Q: One arginine on the target, human small ribosomal subunit protein eS21, is ringed by backbone hydrogen bonds from this antibody Fv. How should I read the mutants built from it?

Target: MQNDAGEFVDLYVPRKCSASNRIIGAKDHASIQMNVAEVDKVTGRFNGQFKTYAICGAIRRMGESDDSILRLAKADGIVSKNF

Starting Fv: VH: QVQLVQSGAEVKKPGASVKVSCKASGYTFTIGSIHWVRQAPGQGLEWMGRIKPLTGITKYAPRLQDRVTMTRDTSTSTVYMELSSLRSEDTAVYYCARLDIEDLAKEYWGQGTTVTVSS VL: DVVMTQSPLSLPVTLGQPASISCKSSQSYDDDYGPPDINWFQQRPGQSPRRLIYEASNRSSGVPDRFSGSGSGTDFTLKISRVEAEDVGVYYCMQLDDGVMTFGQGTRLEIK

Backbone model:
């Protein structure tokens, strides 16, 4: 983010867990952010865009991160609904 | 209203197999794992494994991994736990359970299925 | 493998008095990585287990506020501020780690 003087400043924006909708606390170091590359459906190559998912530590400890990301990616149209 | 409804009691001989079902309703079946937990008479809770209904991916307790198989049928919203080569020590109440991932304050248990292994 | 050790294993309590159950994990939790996933379950006679506490200190839905959980590192505690007759049963701690549940051996709470 840039301020009105053109300098980059750090803005803390609370992250929301994509799976549980809980706010990810600043001290939840078990949380992760995943950028999932979108691909061109014809060529299979990276199309220059990402979808971002934030997963809180609680979901990770439950072992639900992988399924949650796959489910969300299917809903967002990034992967096949049959996959 | 979320429910997990299990199949009825079973009596088996040693060496046989048992397959217990757990039918889920009241939520999107593919959201969240279903765990299997058993309890021998007078004893504590033992985790057996879990299955992810979306993918069918399983994880089993090491003590049971050679004898347990978990499957699911998304068309009927049902998971299955099969335990083979039964021994008298497998006599227990078998539970399916779900920890809600969309509301972490909630969890759901099946009513339990009594499996008795006797000669 | 993680081992969860509860004490005491048998807990006779007078109605209306507090109760405290300890759970020790063989695995240390680092407080800087968010709340530990230590859970407490109640099993009344003849019933399925019911979760009371998740993430060491959060009450599950519908659980009375006389139940509380605390702890960090390897040592965790379930407290009942005033024991009621319906609290009779067995209490289990459980660590949830990457989808694996590890239960303690249980504490039988009885009214004396």
């Amino acid at each position: 983010m840039q301020n009105d003087a053109g300098e980059f400043v750090d803005l803390y924006v609370p992250r929301k867990c994509s799976a549980s909708n809980r706010i990810i606390g600043a001290k939840d170091h078990a949380s992760i952010q995943m950028n999932v590359a979108e691909v061109d459906k014809v060529t299979g190559r990276f199309n220059g865009q990402f979808k971002t998912y934030a997963i809180c530590g609680a979901i990770r400890r439950m072992g639900e991160s992988d399924d949650s990301i796959l489910r969300l990616a299917k809903a967002d149209g990034i992967v096949s609904k049959n996959f | 209203q979320v429910q997990l409804v299990q199949s009825g009691a079973e009596v088996k001989k040693p060496g046989a197999s048992v397959k217990v079902s757990c039918k889920a309703s009241g939520y999107t079946f593919t959201i969240g794992s279903i765990h299997w937990v058993r309890q021998a008479p007078g004893q504590g809770l033992e985790w057996m494994g879990r299955i992810k209904p979306l993918t069918g991916i399983t994880k089993y307790a090491p003590r049971l991994q050679d004898r347990v198989t978990m499957t699911r049928d998304t068309s009927t919203s049902t998971v299955y736990m099969e335990l083979s080569s039964l021994r008298s020590e497998d006599t227990a109440v078998y539970y399916c359970a779900r920890l809600d991932i969309e509301d972490l304050a909630k969890e759901y248990w099946g009513q339990g299925t009594t499996v008795t292994v006797s000669s | 493998d993680v081992v969860m050790t509860q004490s005491p294993l048998s807990l006779p309590v007078t109605l209306g008095q507090p109760a405290s159950i300890s759970c020790k994990s063989s695995q240390s939790y680092d407080d800087d990585y968010g709340p530990p996933d230590i859970n407490w379950f109640q099993q009344r006679p003849g019933q399925s287990p019911r979760r009371l506490i998740y993430e060491a200190s959060n009450r599950s839905s519908g659980v009375p506020d006389r139940f509380s959980g605390s702890g960090s590192g390897t040592d965790f505690t379930l407290k009942i501020s005033r024991v009621e007759a319906e609290d009779v049963g067995v209490y289990y701690c459980m660590q949830l780690d990457d989808g694996v549940m590890t239960f303690g051996q249980g504490t039988r709470l009885e009214i004396k």

A: Every structure and outcome here is computed, and none reflects a measured affinity. That arginine, target R61, sits in a helix and is held by light Y33, P35, D98 and G99. Numbering runs sequentially along each chain, and residues not marked heavy or light belong to the target.

Q: What does heavy D100I/I101M with light G99V do?

A: Computed binding goes down. Heavy I101 in CDR-H3 originally rests against I59, M62 and E64, heavy D100 grazes M62, and light G99 bonds to R61's backbone. The mutant has no reliable pose, so the cause stays open.

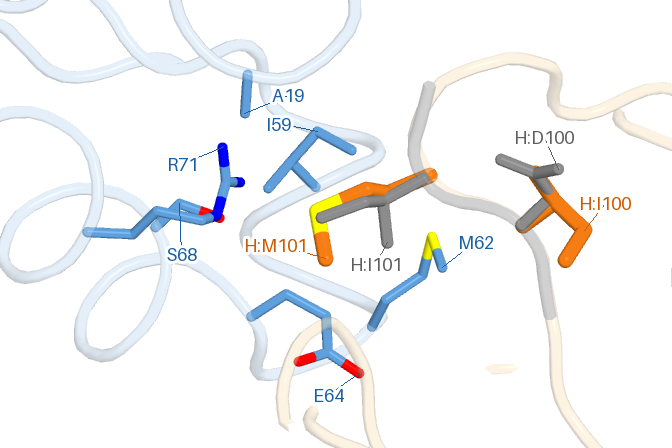
Heavy I101M/D100I near target I59, M62 and E64, with old side chains gray, new ones orange and target residues blue. These views use one predicted model apiece and draw its polar contacts as dashes; the description keeps to bonds found in a majority of the models.

Q: And heavy L99F/E102K with light D37G?

A: The predicted effect is slightly positive, making this the best design so far. Heavy 99 still only brushes M62, as heavy 102 does A19 and S20. Light 37 largely releases R61 while light L96 gains contact with it. These contacts don't clearly explain the gain.

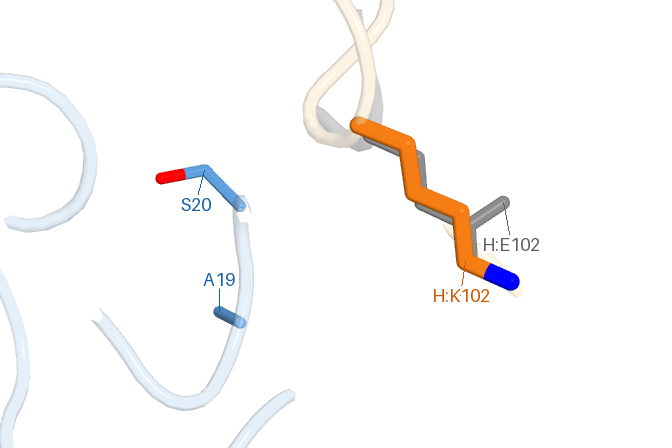
Heavy E102K beside target A19 and S20.

Q: Building on that, what about heavy T55S with light I38V/M101W?

A: Computed binding holds level, so the mutations aren't kept. Serine in CDR-H2 turns a glancing contact with D67 into hydrogen bonds, but light Y33 loses its bond to R61. Neither light mutation makes steady contact.

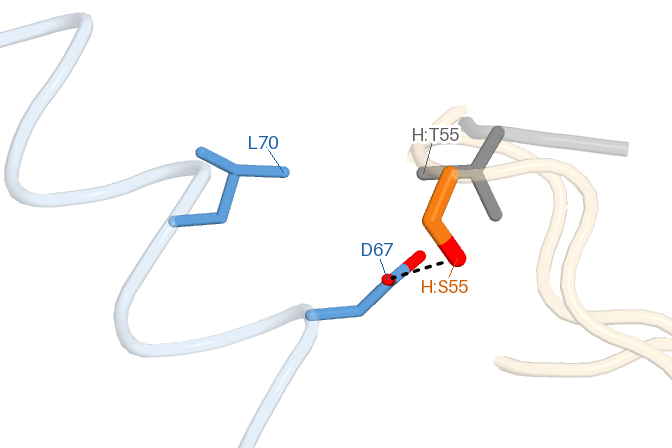
Heavy T55S beside target D67 and L70.

Q: How does heavy S33H/L54W/I101E fare?

A: Computed binding goes down sharply, and no dependable pose emerges. The mutations replace a serine bonded to E64, a leucine lying on D67, L70 and R71, and the isoleucine on I59 and M62. Glutamate plausibly suits that greasy patch beside acidic E64 poorly, though either new ring could also be responsible.

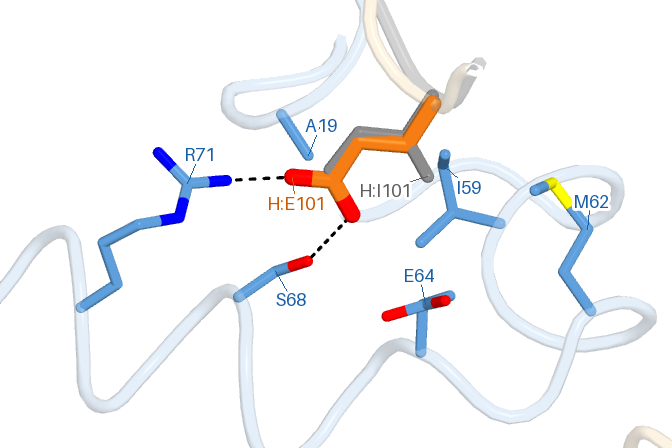
Heavy I101E near target I59, M62 and E64.

Q: What about heavy G32H/L54K/L104M?

A: The predicted effect is strongly negative. Beforehand, heavy G32 skims E64, heavy L54 lies against L70 and R71, and heavy L104 meets R22 and M62. Lysine might be repelled by R71, or histidine might crowd CDR-H1, but without a trustworthy pose these are guesses.

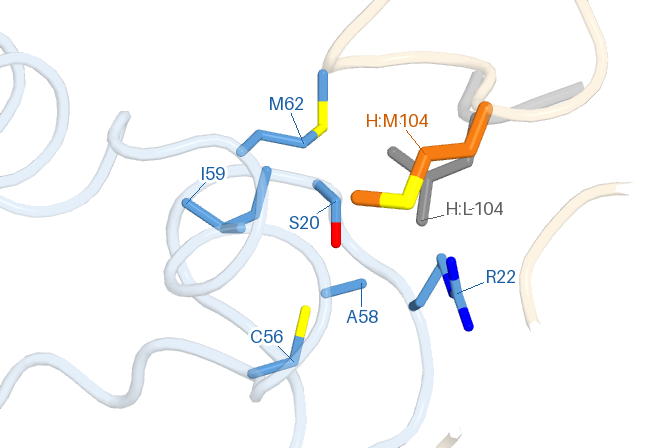
Heavy L104M near target R22, I59 and M62.

Q: And heavy L54D with light P35W/D98V?

A: The prediction is essentially unchanged. Aspartate trades leucine's packing for a like charge near D67, while heavy K52 switches its salt bridge from D66 to E64 and D67, perhaps compensating. Light W35 loses proline's bond to R61, whereas light V98 keeps its backbone bond.

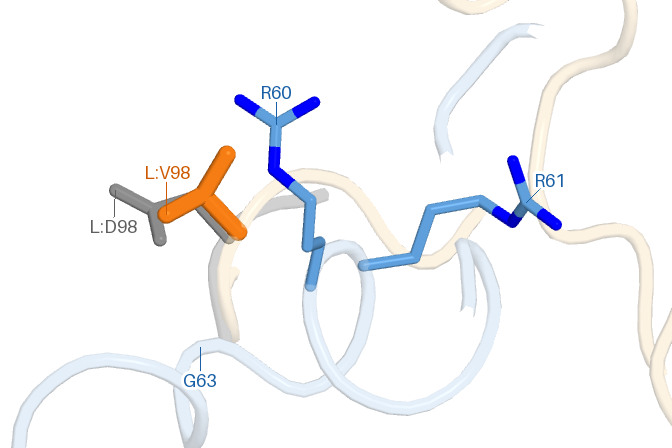
Light D98V beside target R60, R61 and G63.

Q: What comes of heavy D100E with light D97E/D98W?

A: Computed binding stays about the same. In CDR-L3, glutamate gains a salt bridge to R61 and tryptophan leans on R60 and R61. Light P35 and L96 lose contacts with R61, possibly cancelling the benefit. Heavy 100 remains marginal to M62.

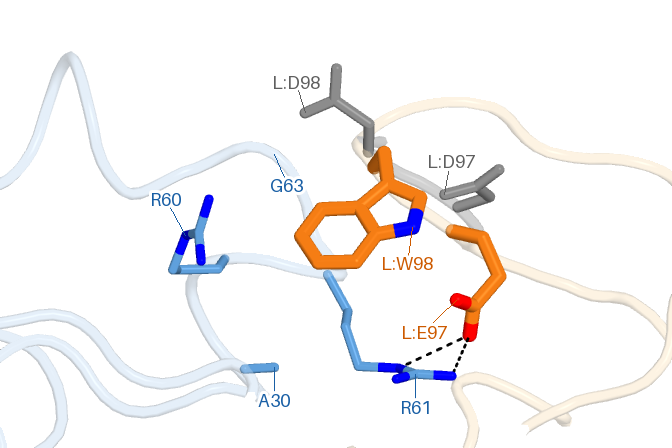
Light D98W/D97E near target R60 and R61.

Q: How about heavy I31D/I101L with light L96I?

A: The predicted effect is neutral. Heavy D31 in CDR-H1 adds a salt bridge to its contact with R71, and heavy L101 covers the same residues as isoleucine, suggesting either aliphatic shape fits. Light I96 retains M62 but gives up R61.

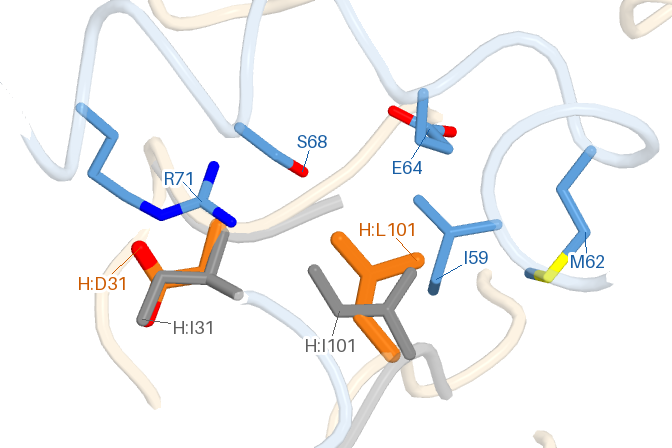
Heavy I101L/I31D with target I59, M62, E64 and R71.

Q: And heavy I31R with light P35E/D98H?

A: Computed binding hardly moves. Heavy R31 still lies against R71 despite their matching charges, so charge seems secondary there. Both light positions keep their bonds to R61, as main-chain bonds often can when side chains change.

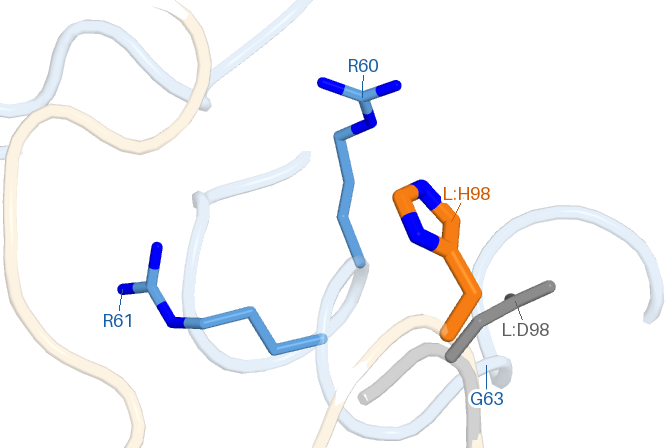
Light D98H beside target R60, R61 and G63.

Q: What does light L96F/D97E/D98Q give?

A: A negative predicted effect. Light E97 again bridges to R61 and light Q98 keeps the backbone bond. However, light F96 touches M62 without R61, and heavy I101 loses M62. Neutral mutants show those losses too, so contacts alone don't explain the drop.

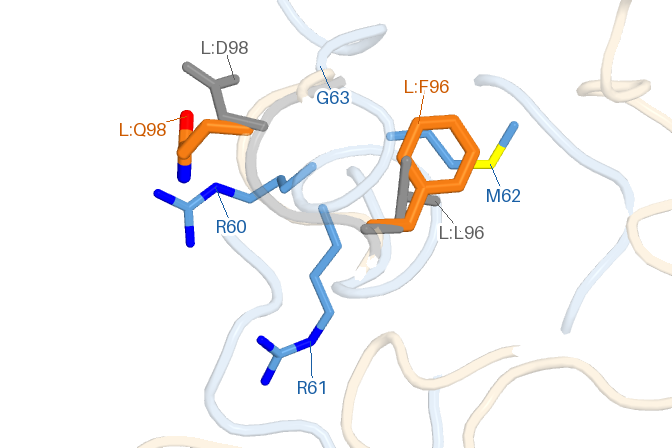
Light D98Q/L96F near target R60, R61 and M62.

Q: What about heavy S33R/K52R with light Y54E?

A: Predicted binding is little changed. Heavy R33 bridges to E64 and D67 and takes over heavy K52's bond to G63. Heavy R52 pairs with D67 instead of D66, and light E54, in the framework, pairs with R22. Stripping water from these charges may offset their attraction.

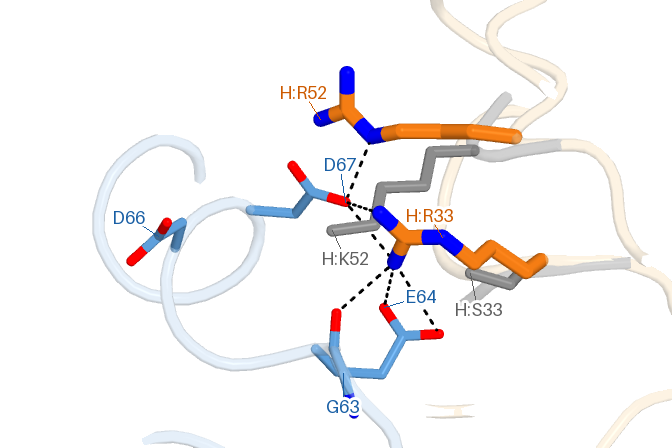
Heavy K52R/S33R facing target G63, E64, D66 and D67.

Q: And heavy L104W with light Y33Q/G37E?

A: Computed binding goes down slightly. Tryptophan leaves M62 and spreads across S20, R22, C56, A58 and I59, while light E55 loses its salt bridge to R22. Light E37 settles against R61, but light Q33 loses tyrosine's bond to it. The broader contact may not repay those losses.

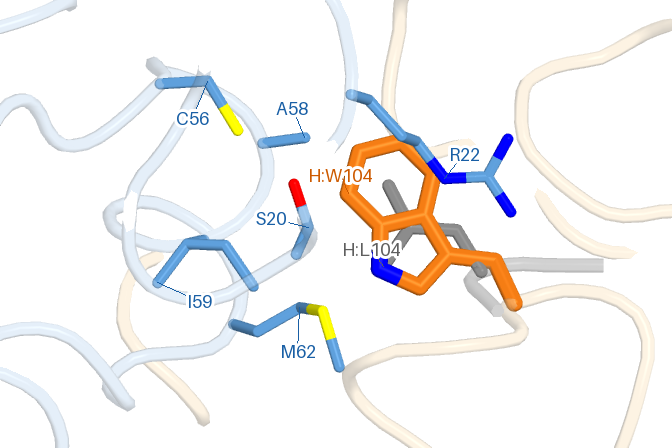
Heavy L104W among target S20, R22, C56, A58 and I59.

Q: How does heavy G32Y/S33R with light Y33I turn out?

A: The predicted effect is negative. Heavy Y32 reaches R71, heavy R33 bridges to E64, D66 and D67, and light I33 contacts D28, G57, A58 and R61. Yet the pose shifts, and heavy K52 and L54 come off D67. Since heavy S33R is tolerated in another mutant, the other mutations or the combination seem likelier causes.

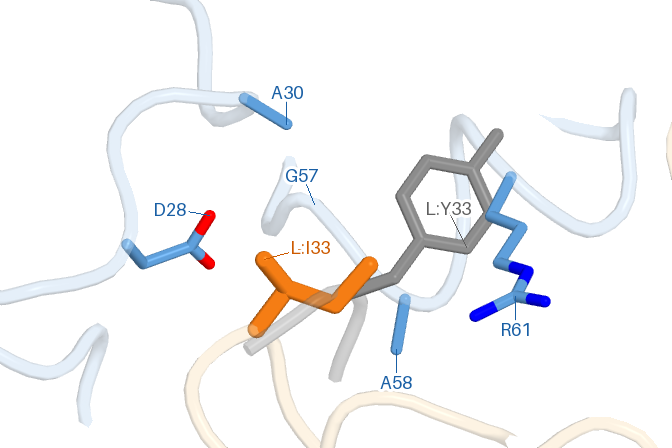
Light Y33I near target D28, A58 and R61, with the old binder overlaid on the new pose.

Q: What about heavy I57T/F99L with light G37D?

A: Computed binding is about level. Light D37 regains its contact with R61, heavy L99 still grazes M62, and heavy 57 has no steady contact. Undoing two retained mutations costs little, hinting that heavy E102K matters to the earlier gain, though no mutant isolates it.

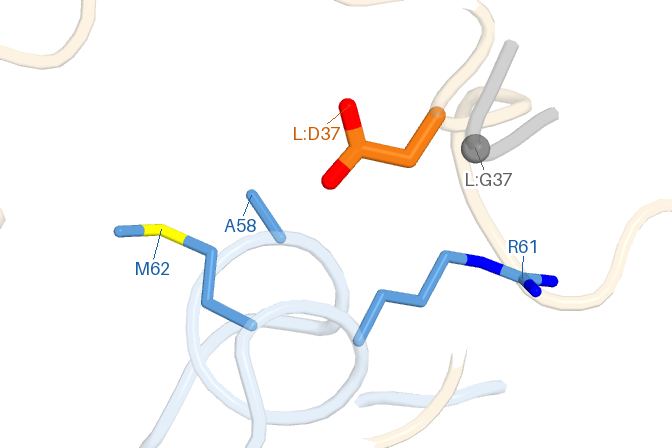
Light G37D beside target A58, R61 and M62.

Q: And heavy P53I/L54Y/T55L?

A: Computed binding goes up, and this becomes the best design so far. Heavy Y54 and L55 both make backbone hydrogen bonds to D67. Tyrosine covers L70 and R71, leucine presses on D67 and L70 where threonine only skims them, and heavy I53 just reaches D67. CDR-H2 seems to fit this helix more closely, with credit going to the set.

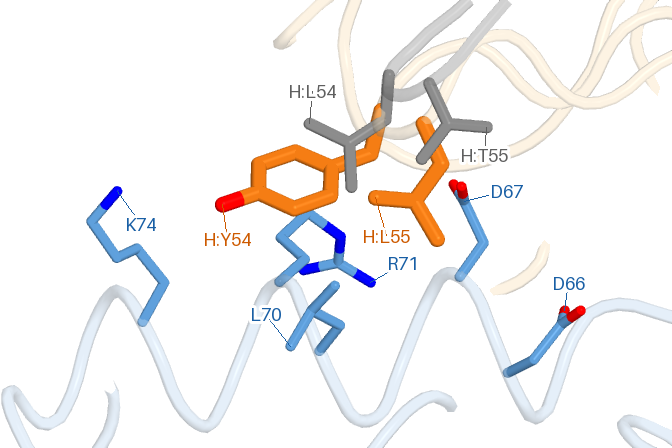
Heavy L54Y/T55L against target D67, L70, R71 and K74.

Q: From there, what does heavy D103N/A105E with light I38V do?

A: The predicted effect is slightly positive, so these are carried forward. CDR-H3 now engages N21 in a target loop, through a hydrogen bond from heavy N103 and a backbone bond from heavy K102, while heavy L104 leaves M62. Heavy E105 and light V38 make no steady contact.

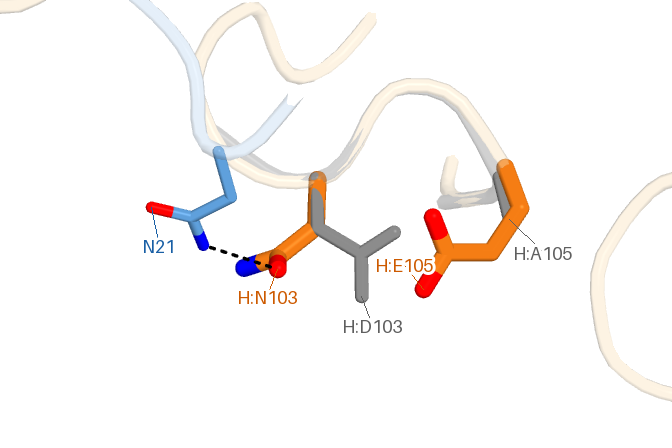
Heavy D103N/A105E with target N21.

Q: And heavy N103D/L104I with light A56N?

A: Computed binding stays put, and these aren't kept. Heavy D103 also bonds to N21, so that contact apparently doesn't require asparagine. Heavy I104 meets R22 as leucine does, and light 56 stays out of steady contact.

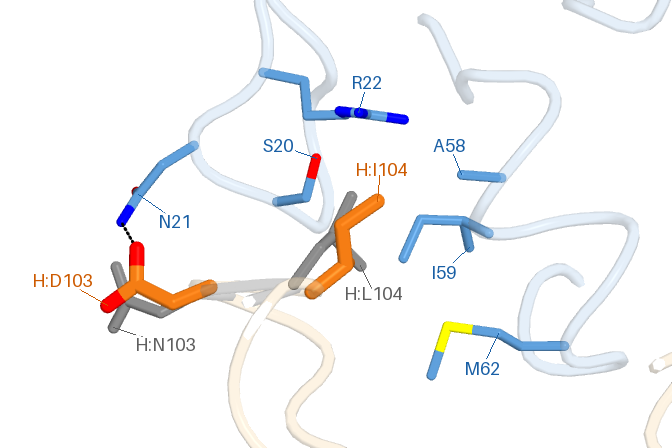
Heavy L104I/N103D near target S20, N21 and R22.

Q: Which design comes out best overall?

A: The one carrying heavy P53I/L54Y/T55L/L99F/E102K/D103N/A105E and light D37G/I38V. Its computed binding is far above the start's, and its interface is predicted with moderate confidence.

Final Fv: VH: QVQLVQSGAEVKKPGASVKVSCKASGYTFTIGSIHWVRQAPGQGLEWMGRIKIYLGITKYAPRLQDRVTMTRDTSTSTVYMELSSLRSEDTAVYYCARFDIKNLEKEYWGQGTTVTVSS VL: DVVMTQSPLSLPVTLGQPASISCKSSQSYDDDYGPPGVNWFQQRPGQSPRRLIYEASNRSSGVPDRFSGSGSGTDFTLKISRVEAEDVGVYYCMQLDDGVMTFGQGTRLEIK

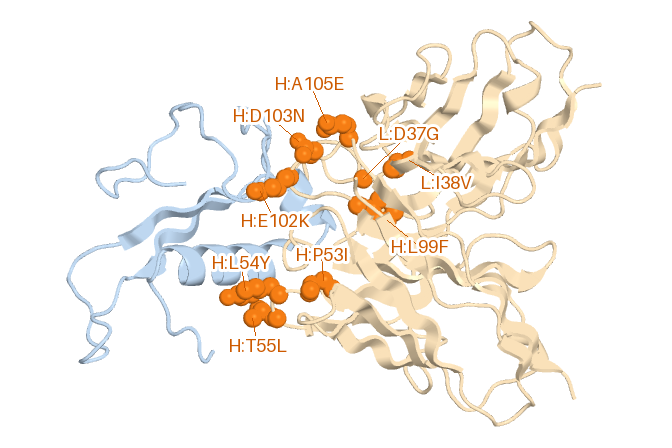
The final complex, with the target pale blue, the binder pale orange and side chains that differ from the start as orange spheres.

Q: So what does this target want from a binder?

A: The predictions favor holding R61 through backbone bonds at light 33, 35, 98 and 99, with varied side chains tolerated at light 98. They favor aliphatic residues at heavy 101 and light 96 around M62, and at heavy 104 against R22. Polar partners complete the site: heavy S33 for E64, heavy K52 for G63 and D66, heavy 102 and 103 for N21, and light E55 for R22. The clearest predicted gain comes with isoleucine, tyrosine and leucine at heavy 53 to 55, along the helix from D67 to K74.

Extra salt bridges bring no evident predicted benefit. Bulk at heavy 32, methionine or glutamate at heavy 101, methionine or tryptophan at heavy 104, tryptophan or lysine at heavy 54, phenylalanine at light 96 and valine at light 99 appear only where computed binding falls. They look worth avoiding, though each arrives alongside other mutations.